A tyrosine in a loop, with two phenylalanines just along the chain, marks this binding site on a DUF4920 domain-containing protein from the Bacteroidota/Chlorobiota group. The binder is a three-helix miniprotein of 66 residues. All structures and binding outcomes here are computed predictions, and none is measured in the laboratory.

Target sequence: MRKVLILALFIPLISFGQSQSLFGEKFIAEGTKDLIESKDMKNIDENIKIKGKIKSTCKMKGCWMELDVADKTIFVRFKNYGFFVPKEGAEGKLAVVNGKLSIDTLSVAQLKHYAQDAGKSEEEISLIDKQEITMSFLAEGVIIMN

Starting binder sequence: SMVKEYKDLRIQIAQSKDKKEDIKLFKELIRLSEDIIEKDPNKEIVEQAKYYLPNYKIILEEIQND

Modelled complex:
């Protein structure tokens, strides 16, 4: 007479996930939106999640970033100025942002300020003479994949 | 409650364009955050200060090491 050994495989949940850095309000990274597929992304009042590659960060104090998403560059600001991203070493990393997408008109003064933050030369800054319409994101939270 | 002071400092940091001013303001924000954690009766702002304080310390260190 033979007993079938029911070995309950006690699989410890070993997470070999990538190192992640959380900034701002905590959120779950899953459920990102594809900007190409949404016709209503402009001036959306709902929180959405967007995944992209960090193109740049504010070099003065990490108070904003640019995120490349499906051939678009999105200017990411942080809600209530409540948190900051790394000044350096974040470029090229994947990030997920949770917050609100908008279409903003940036004044000449704002554009010059962001150019200074990005480390642009005085000559480059002096060429800024018109406001711009840009795709912006007000992030409540950011996850950076390390 | 130190809620107004906390919000005002973050706005001042966002408006600052000078490294020496940024160092001063981040030091003040860290000190205020520690005071909020220790003695503010508003549990929501205490929880927020606890959560963000490590971020402010890292950024101050980055600025000072620039």
């Amino acid at each position: 007479m033979r007993k079938v050994l029911i070995l309950a495989l006690f699989i410890p949940l070993i997470s070999f996930g990538q190192s992640q850095s959380l900034f701002g309000e905590k959120f779950i990274a899953e459920g990102t939106k594809d900007l190409i597929e949404s016709k209503d992304m402009k001036n959306i009042d709902e929180n959405i999640k967007i995944k992209g590659k960090i193109k740049s960060t504010c070099k003065m104090k990490g108070c904003w970033m640019e995120l490349d998403v499906a051939d678009k560059t999105i200017f990411v600001r942080f809600k209530n100025y409540g948190f900051f991203v790394p000044k350096e070493g974040a470029e090229g990393k994947l990030a997920v942002v949770n917050g609100k997408l908008s279409i903003d008109t940036l004044s000449v003064a704002q554009l010059k300020h962001y150019a200074q933050d990005a480390g642009k030369s005085e000559e480059e800054i002096s060429l800024i003479d018109k406001q711009e319409i840009t795709m912006s994101f007000l992030a409540e939270g950011v996850i950076i994949m390390n | 409650s130190m809620v107004k002071e906390y919000k005002d400092l973050r706005i001042q940091i966002a408006q600052s364009k000078d490294k020496k001013e940024d160092i001063k303001l981040f030091k003040e924000l860290i000190r205020l955050s520690e005071d909020i954690i220790e003695k503010d009766p508003n549990k929501e702002i205490v929880e927020q200060a606890k959560y963000y304080l490590p971020n402010y310390k890292i950024i101050l260190e980055e600025i000072q090491n620039d």

At the start, binder helix 1 lies against that tyrosine, Tyr81, while helix 3 runs past the target's Phe83 and Phe84. The target's Lys61 meets binder Ile13, Ser16, Asp22, Phe26 and Ile59. Each new design is made from, and compared with, the best one so far, called the working design.

What do E28Q in helix 2 and Q48K and I59T in helix 3 do together? They are predicted to impair binding severely. Binder Glu28 and Gln48 have no lasting contact with the target, whereas Ile59 rests on the target's Lys61 and Phe84. The new design has no reliable bound arrangement, so the contacts cannot show which substitution is responsible.

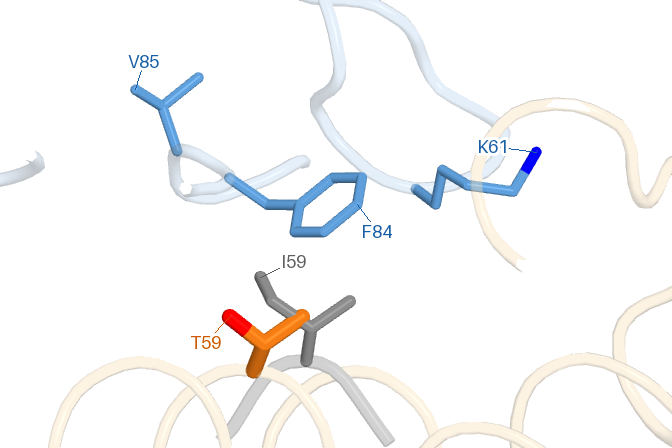
The I59T site is shown with target Lys61, Phe84 and Val85, with the old side chain gray, the new one orange and target residues blue. These views use one predicted model apiece and draw its polar contacts as dashes; the discussion ignores those that don't recur across predictions.

How does the binder fare with R10E, A14V and E62Q? It scores far below the working design and cannot be placed with confidence. In helix 1, Arg10 lies against target Tyr81 and Gly82, and Ala14 against Tyr81; Glu62 in helix 3 only grazes the target. Reversing a charge and adding a branched side chain beside the tyrosine could each disturb the fit.

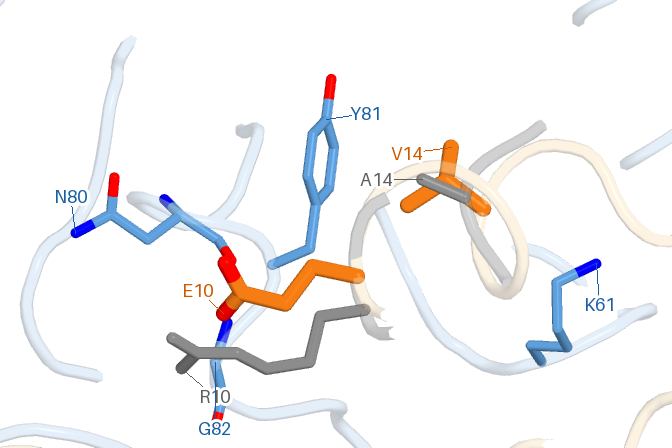
R10E and A14V appear beside target Lys61, Asn80, Tyr81 and Gly82.

What about R10H with A14T? This design is predicted to bind much worse, and its position on the target is uncertain. Histidine is shorter than arginine and mostly neutral, while threonine branches close to the backbone and suits a helix less than alanine does. Either might spoil the packing on target Tyr81.

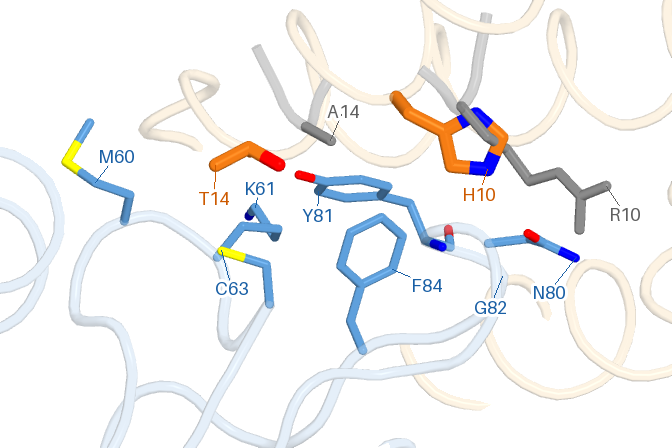
R10H and A14T are drawn with target residues including Cys63, Tyr81 and Gly82.

What follows from combining K17D, Y52N and Y56W? Predicted binding is far worse, with no dependable pose. In the working design, binder loop residue Lys17 touches target His113. In helix 3, Tyr52 covers target Gly24 and Phe83, and Tyr56 hydrogen-bonds to the backbone of target Gly82. Removing one ring and enlarging the other may undo that fit, though the charge reversal could also contribute.

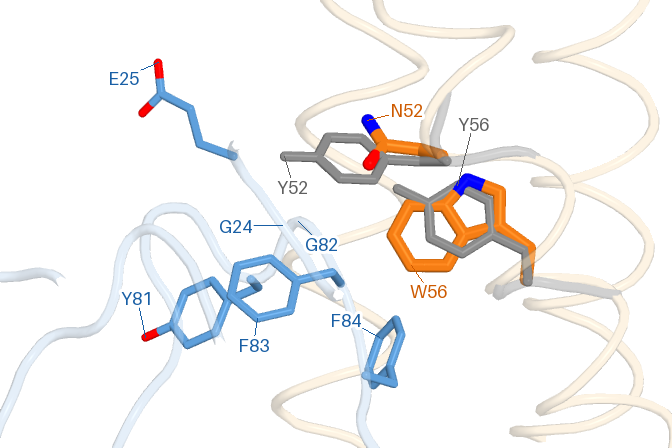
Y52N and Y56W are overlaid on the working design's pose, near target Gly24, Gly82, Phe83 and Phe84.

What does R10M do alone? It is predicted to impair binding greatly, leaving no well-defined complex. Methionine keeps a long, flexible side chain but lacks arginine's flat, charged tip, which can stack on aromatic rings and donate hydrogen bonds. Nonpolar length alone appears insufficient beside target Tyr81 and Gly82.

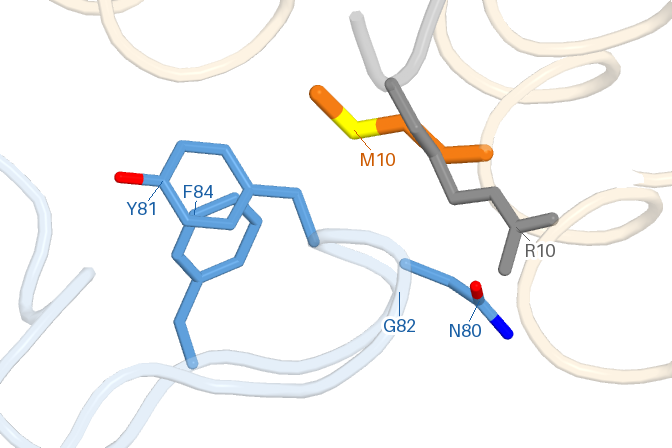
R10M is shown among target Asn80, Tyr81, Gly82 and Phe84.

Where does a design carrying Q12E, N55Q and Y56F land? It scores far below the working design, without a settled pose. Binder Gln12 makes no steady contact, but Asn55 and Tyr56 hydrogen-bond to the target backbone at Phe84 and Gly82, respectively. Glutamine moves the amide outward and phenylalanine lacks the hydroxyl, so lost hydrogen bonds are a plausible cause, although neither substitution is tested alone.

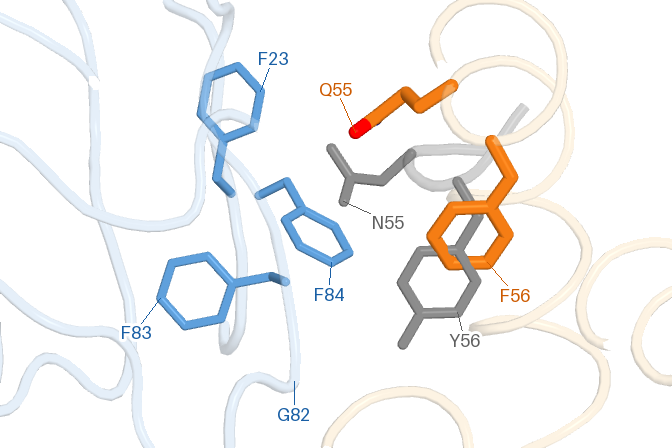
N55Q and Y56F appear with target Phe23, Gly82, Phe83 and Phe84.

How does R10Q compare? It is predicted to bind much worse, and no trustworthy pose emerges. Glutamine can donate hydrogen bonds, but it is shorter than arginine and uncharged. Together with the methionine result, this suggests that the surface at target Tyr81 and Gly82 favors arginine's combination of reach, shape and charge.

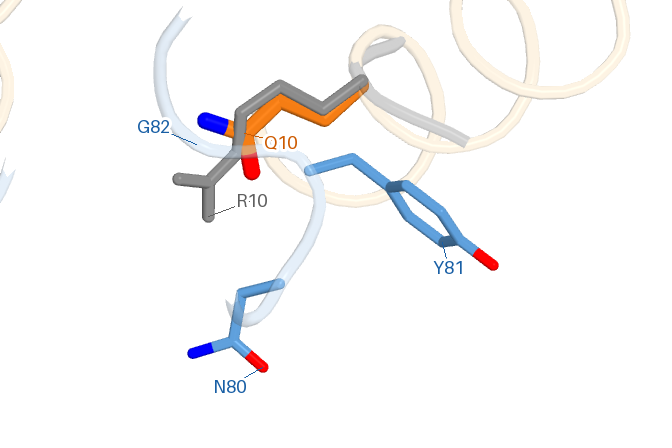
R10Q is superimposed on the working design's pose beside target Asn80, Tyr81 and Gly82.

What happens when R10M is paired with D22P? The pair scores below the working design, which is still the starting sequence. Besides losing the arginine, the binder gives up Asp22 in helix 2, which forms a salt bridge with target Lys61. With no reliable pose, the contacts do not explain why the drop is smaller than for R10M alone.

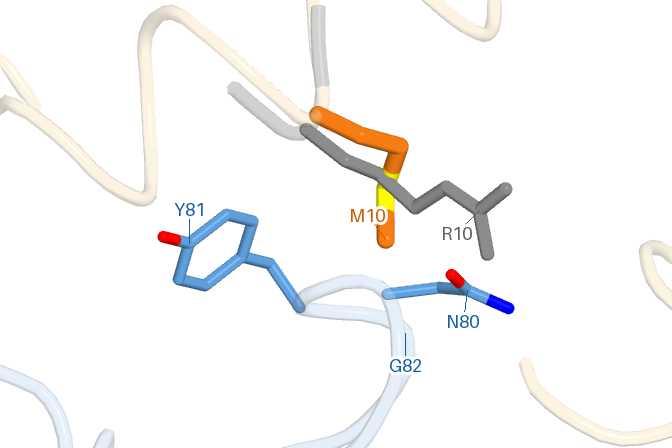
The R10M site is laid onto the working design's pose with target Asn80, Tyr81 and Gly82.

What is the effect of A14F, K17I and Y51W? Together they are predicted to improve binding, and all three enter the working design. Where binder Ala14 reaches only target Tyr81, Phe14 also meets Cys63 and Tyr114 and has a backbone hydrogen bond with His113. Binder Ile17 touches His113 as the lysine does. In helix 3, Trp51 keeps the hydrogen bond to the target's Gly24 backbone and the contact with Lys26, while its other packing shifts from Gly24 to Leu22. The broader nonpolar contact of Phe14 is a likely contributor, but its share is not isolated.

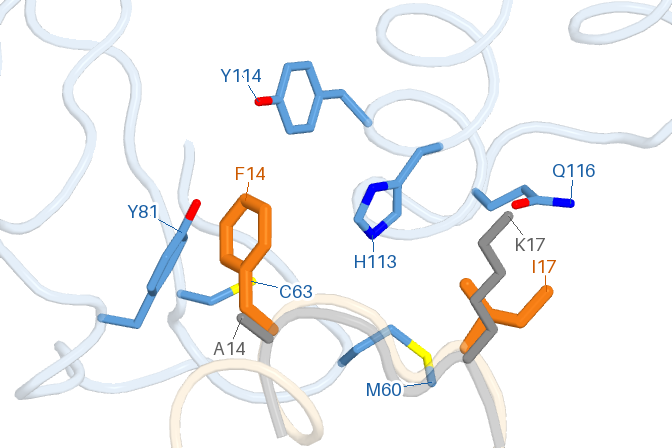
A14F and K17I are shown with target residues including Cys63, Tyr81, His113 and Tyr114.

And if that tryptophan changes in turn, through W51L? The result scores above the working design and replaces it. Binder Leu51 lies against target Gly24 and Glu25, giving up the hydrogen bond and the contacts with Leu22 and Lys26. Elsewhere, binder Asn55 gains packing on target Phe83, while binder Arg10, Tyr52 and Ile59 lose theirs on target Gly82, Gly24 and Lys61, respectively. The smaller side chain may let helix 3 settle differently, though the contacts alone do not explain the gain.

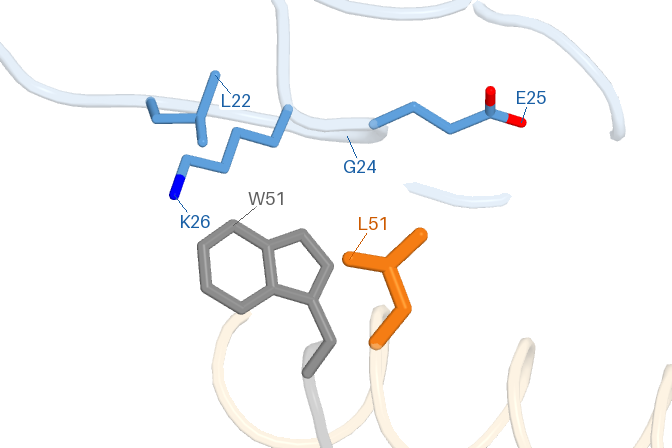
W51L appears beside target Leu22, Gly24, Glu25 and Lys26.

What does Q15L in helix 1 do? Predicted binding is essentially unchanged, and the working design keeps Gln15. Both side chains merely brush target His113, so the leucine probably has little chance to bury its nonpolar surface.

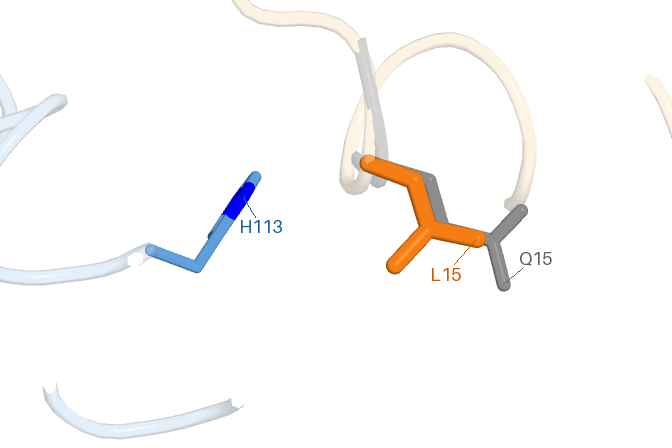
Q15L is drawn with target His113.

How do I59T and E62T in helix 3 perform? This design is predicted to bind better, and both threonines are carried forward. Binder Thr59 keeps the isoleucine's contact with target Phe84. Binder Thr62 rests against target Lys87, whereas the glutamate only skims Pro86 and Lys87. That closer packing may account for the gain, but the substitutions are not separated. I59T also appears in the first, much lower-scoring design, a reminder that a group's result need not apply to each member.

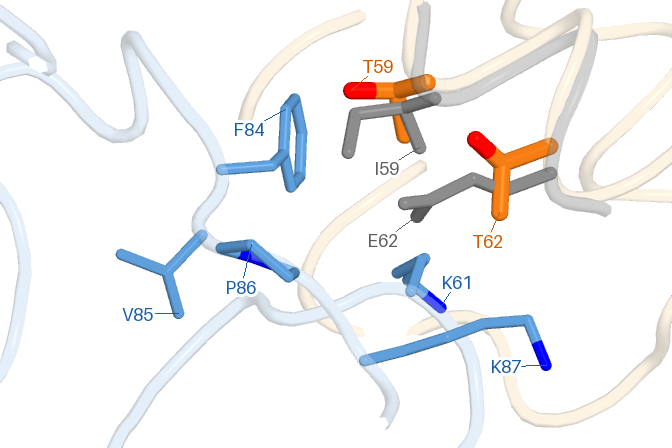
I59T and E62T are shown with target residues including Phe84, Pro86 and Lys87.

What comes of N55L? It is predicted to impair binding sharply, and the binder loses its defined placement. Binder Asn55 both lies against target Phe83 and hydrogen-bonds to the backbone of Phe84. Leucine is similar in size, but its side chain cannot make that bond, so it may leave a backbone polar group covered and without a partner.

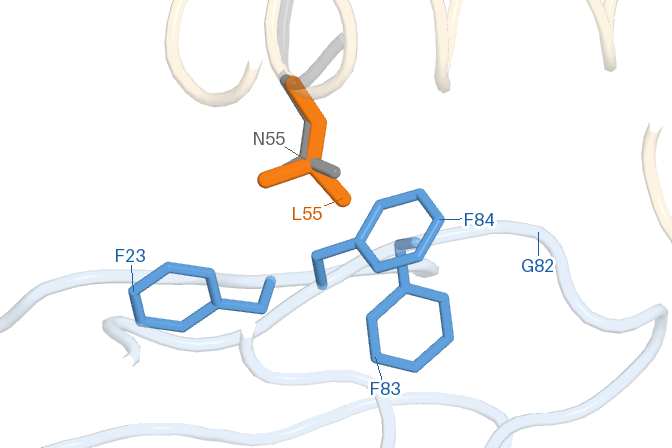
N55L is overlaid on the working design's pose near target Phe23, Gly82, Phe83 and Phe84.

What happens with R10Q and F14L together? The design is predicted to bind far worse and finds no clear position on the target. In the working design, binder Arg10 hydrogen-bonds to the backbone of target Asn80 and lies along Tyr81, while binder Phe14 fits among target Cys63, Tyr81, His113 and Tyr114. Leucine may fill that space less well, but R10Q alone already causes a large drop in the starting sequence, so the cost of F14L is unknown.

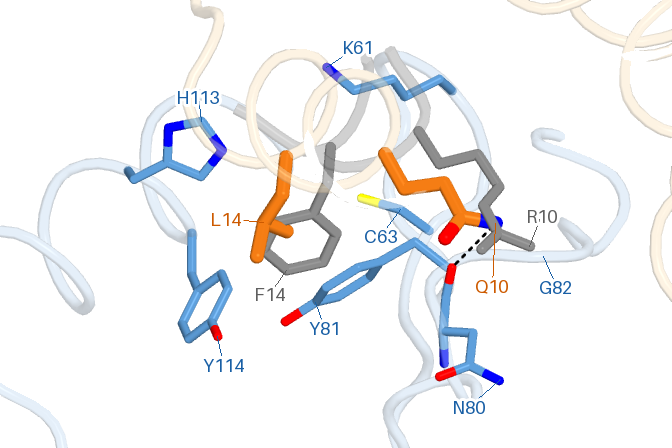
F14L and R10Q are shown with target residues including Cys63, Asn80, Tyr81, His113 and Tyr114.

Where do Q15Y, D18R and T62W take the binder? It scores far below the working design, with no convincing pose. Binder Gln15 and loop residue Asp18 hardly reach target His113 and Met60, respectively, while Thr62 sits against target Lys87. All three replacements are larger, so crowding at the edges of the interface is possible, but no single cause can be assigned.

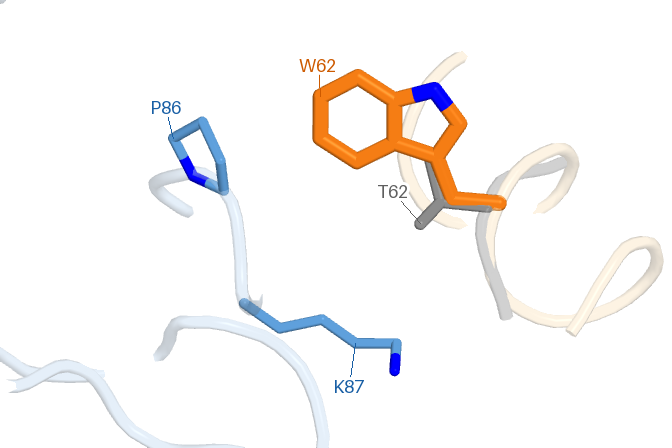
T62W is placed on the working design's pose beside target Pro86 and Lys87.

How does the design respond to I13M and D22E? It is predicted to bind much worse, and its docking becomes uncertain. Both original residues hold target Lys61: binder Ile13 through packing and a backbone hydrogen bond, Asp22 through packing and a salt bridge. Ile13 also touches target Phe84. The substitutions preserve nonpolar character and negative charge, which suggests that shape or length matters at one or both positions.

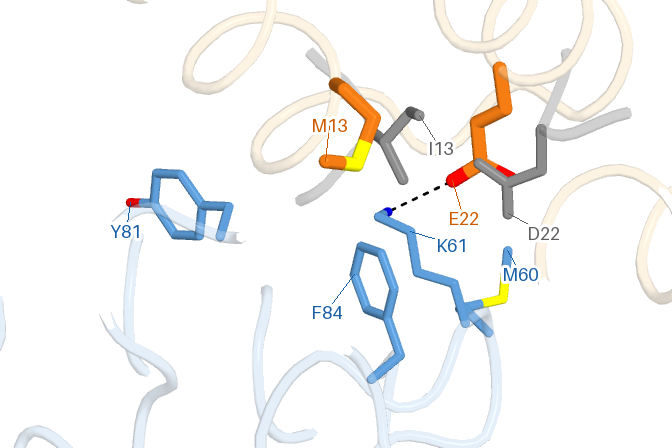
I13M and D22E appear with target Met60, Lys61, Tyr81 and Phe84.

What does pairing R10F with F14L do? It is predicted to impair binding severely, leaving the bound arrangement unresolved. A phenylalanine at binder position 10 could in principle stack on target Tyr81, but it cannot supply the arginine's hydrogen bond to the Asn80 backbone. The binder also loses the Phe14 ring that reaches target Cys63, His113 and Tyr114, and the two effects cannot be told apart.

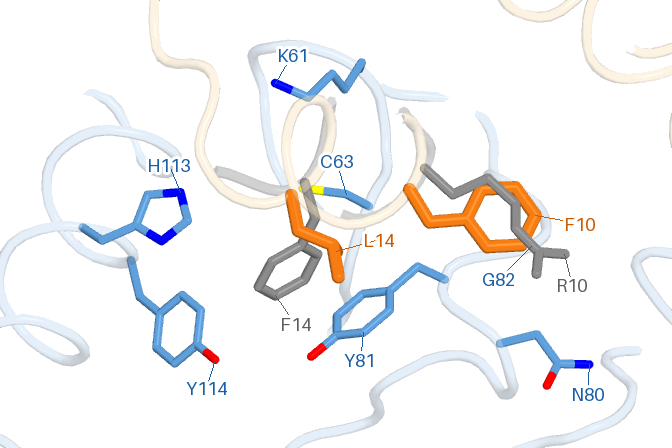
F14L and R10F are overlaid on the working design's pose near target Cys63, Asn80, Tyr81, His113 and Tyr114.

The best design overall differs from the start by A14F, K17I, Y51L, I59T and E62T. It scores far above the starting design, and its interface is predicted with confidence.

Final binder sequence: SMVKEYKDLRIQIFQSIDKKEDIKLFKELIRLSEDIIEKDPNKEIVEQAKLYLPNYKITLETIQND

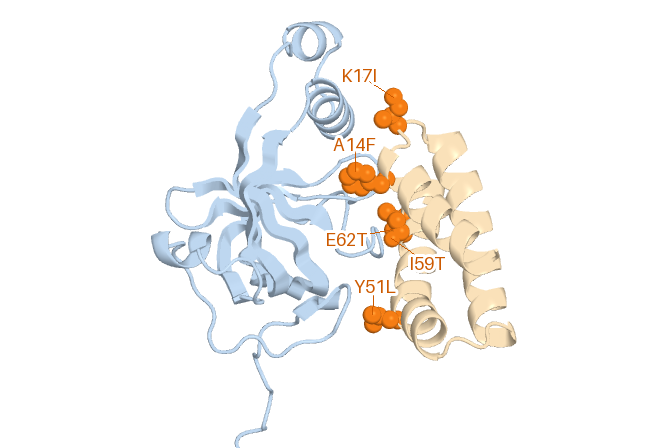
The whole final complex is shown with the target pale blue, the binder pale orange and the side chains that differ from the start as orange spheres.

The predictions favor a binder that holds the target's Asn80 to Phe84 loop with both packing and hydrogen bonds to its backbone. The clearest preferences, each backed by single substitutions, are arginine at binder position 10 and a short amide, asparagine, at 55. Leucine is preferred to tryptophan at 51, while position 15 accepts glutamine or leucine equally.

With less certainty, because these positions change only in groups, the predictions favor an aromatic ring at binder position 14 between target Tyr81 and Tyr114, tyrosines at 52 and 56, and a branched isoleucine at 13 with a short, acidic aspartate at 22 around target Lys61. Isoleucine at 17 and small threonines at 59 and 62 complete the best-scoring combination. The changes to avoid are replacing binder Arg10, removing polar groups that meet the target backbone, and adding bulk at several edge positions at once.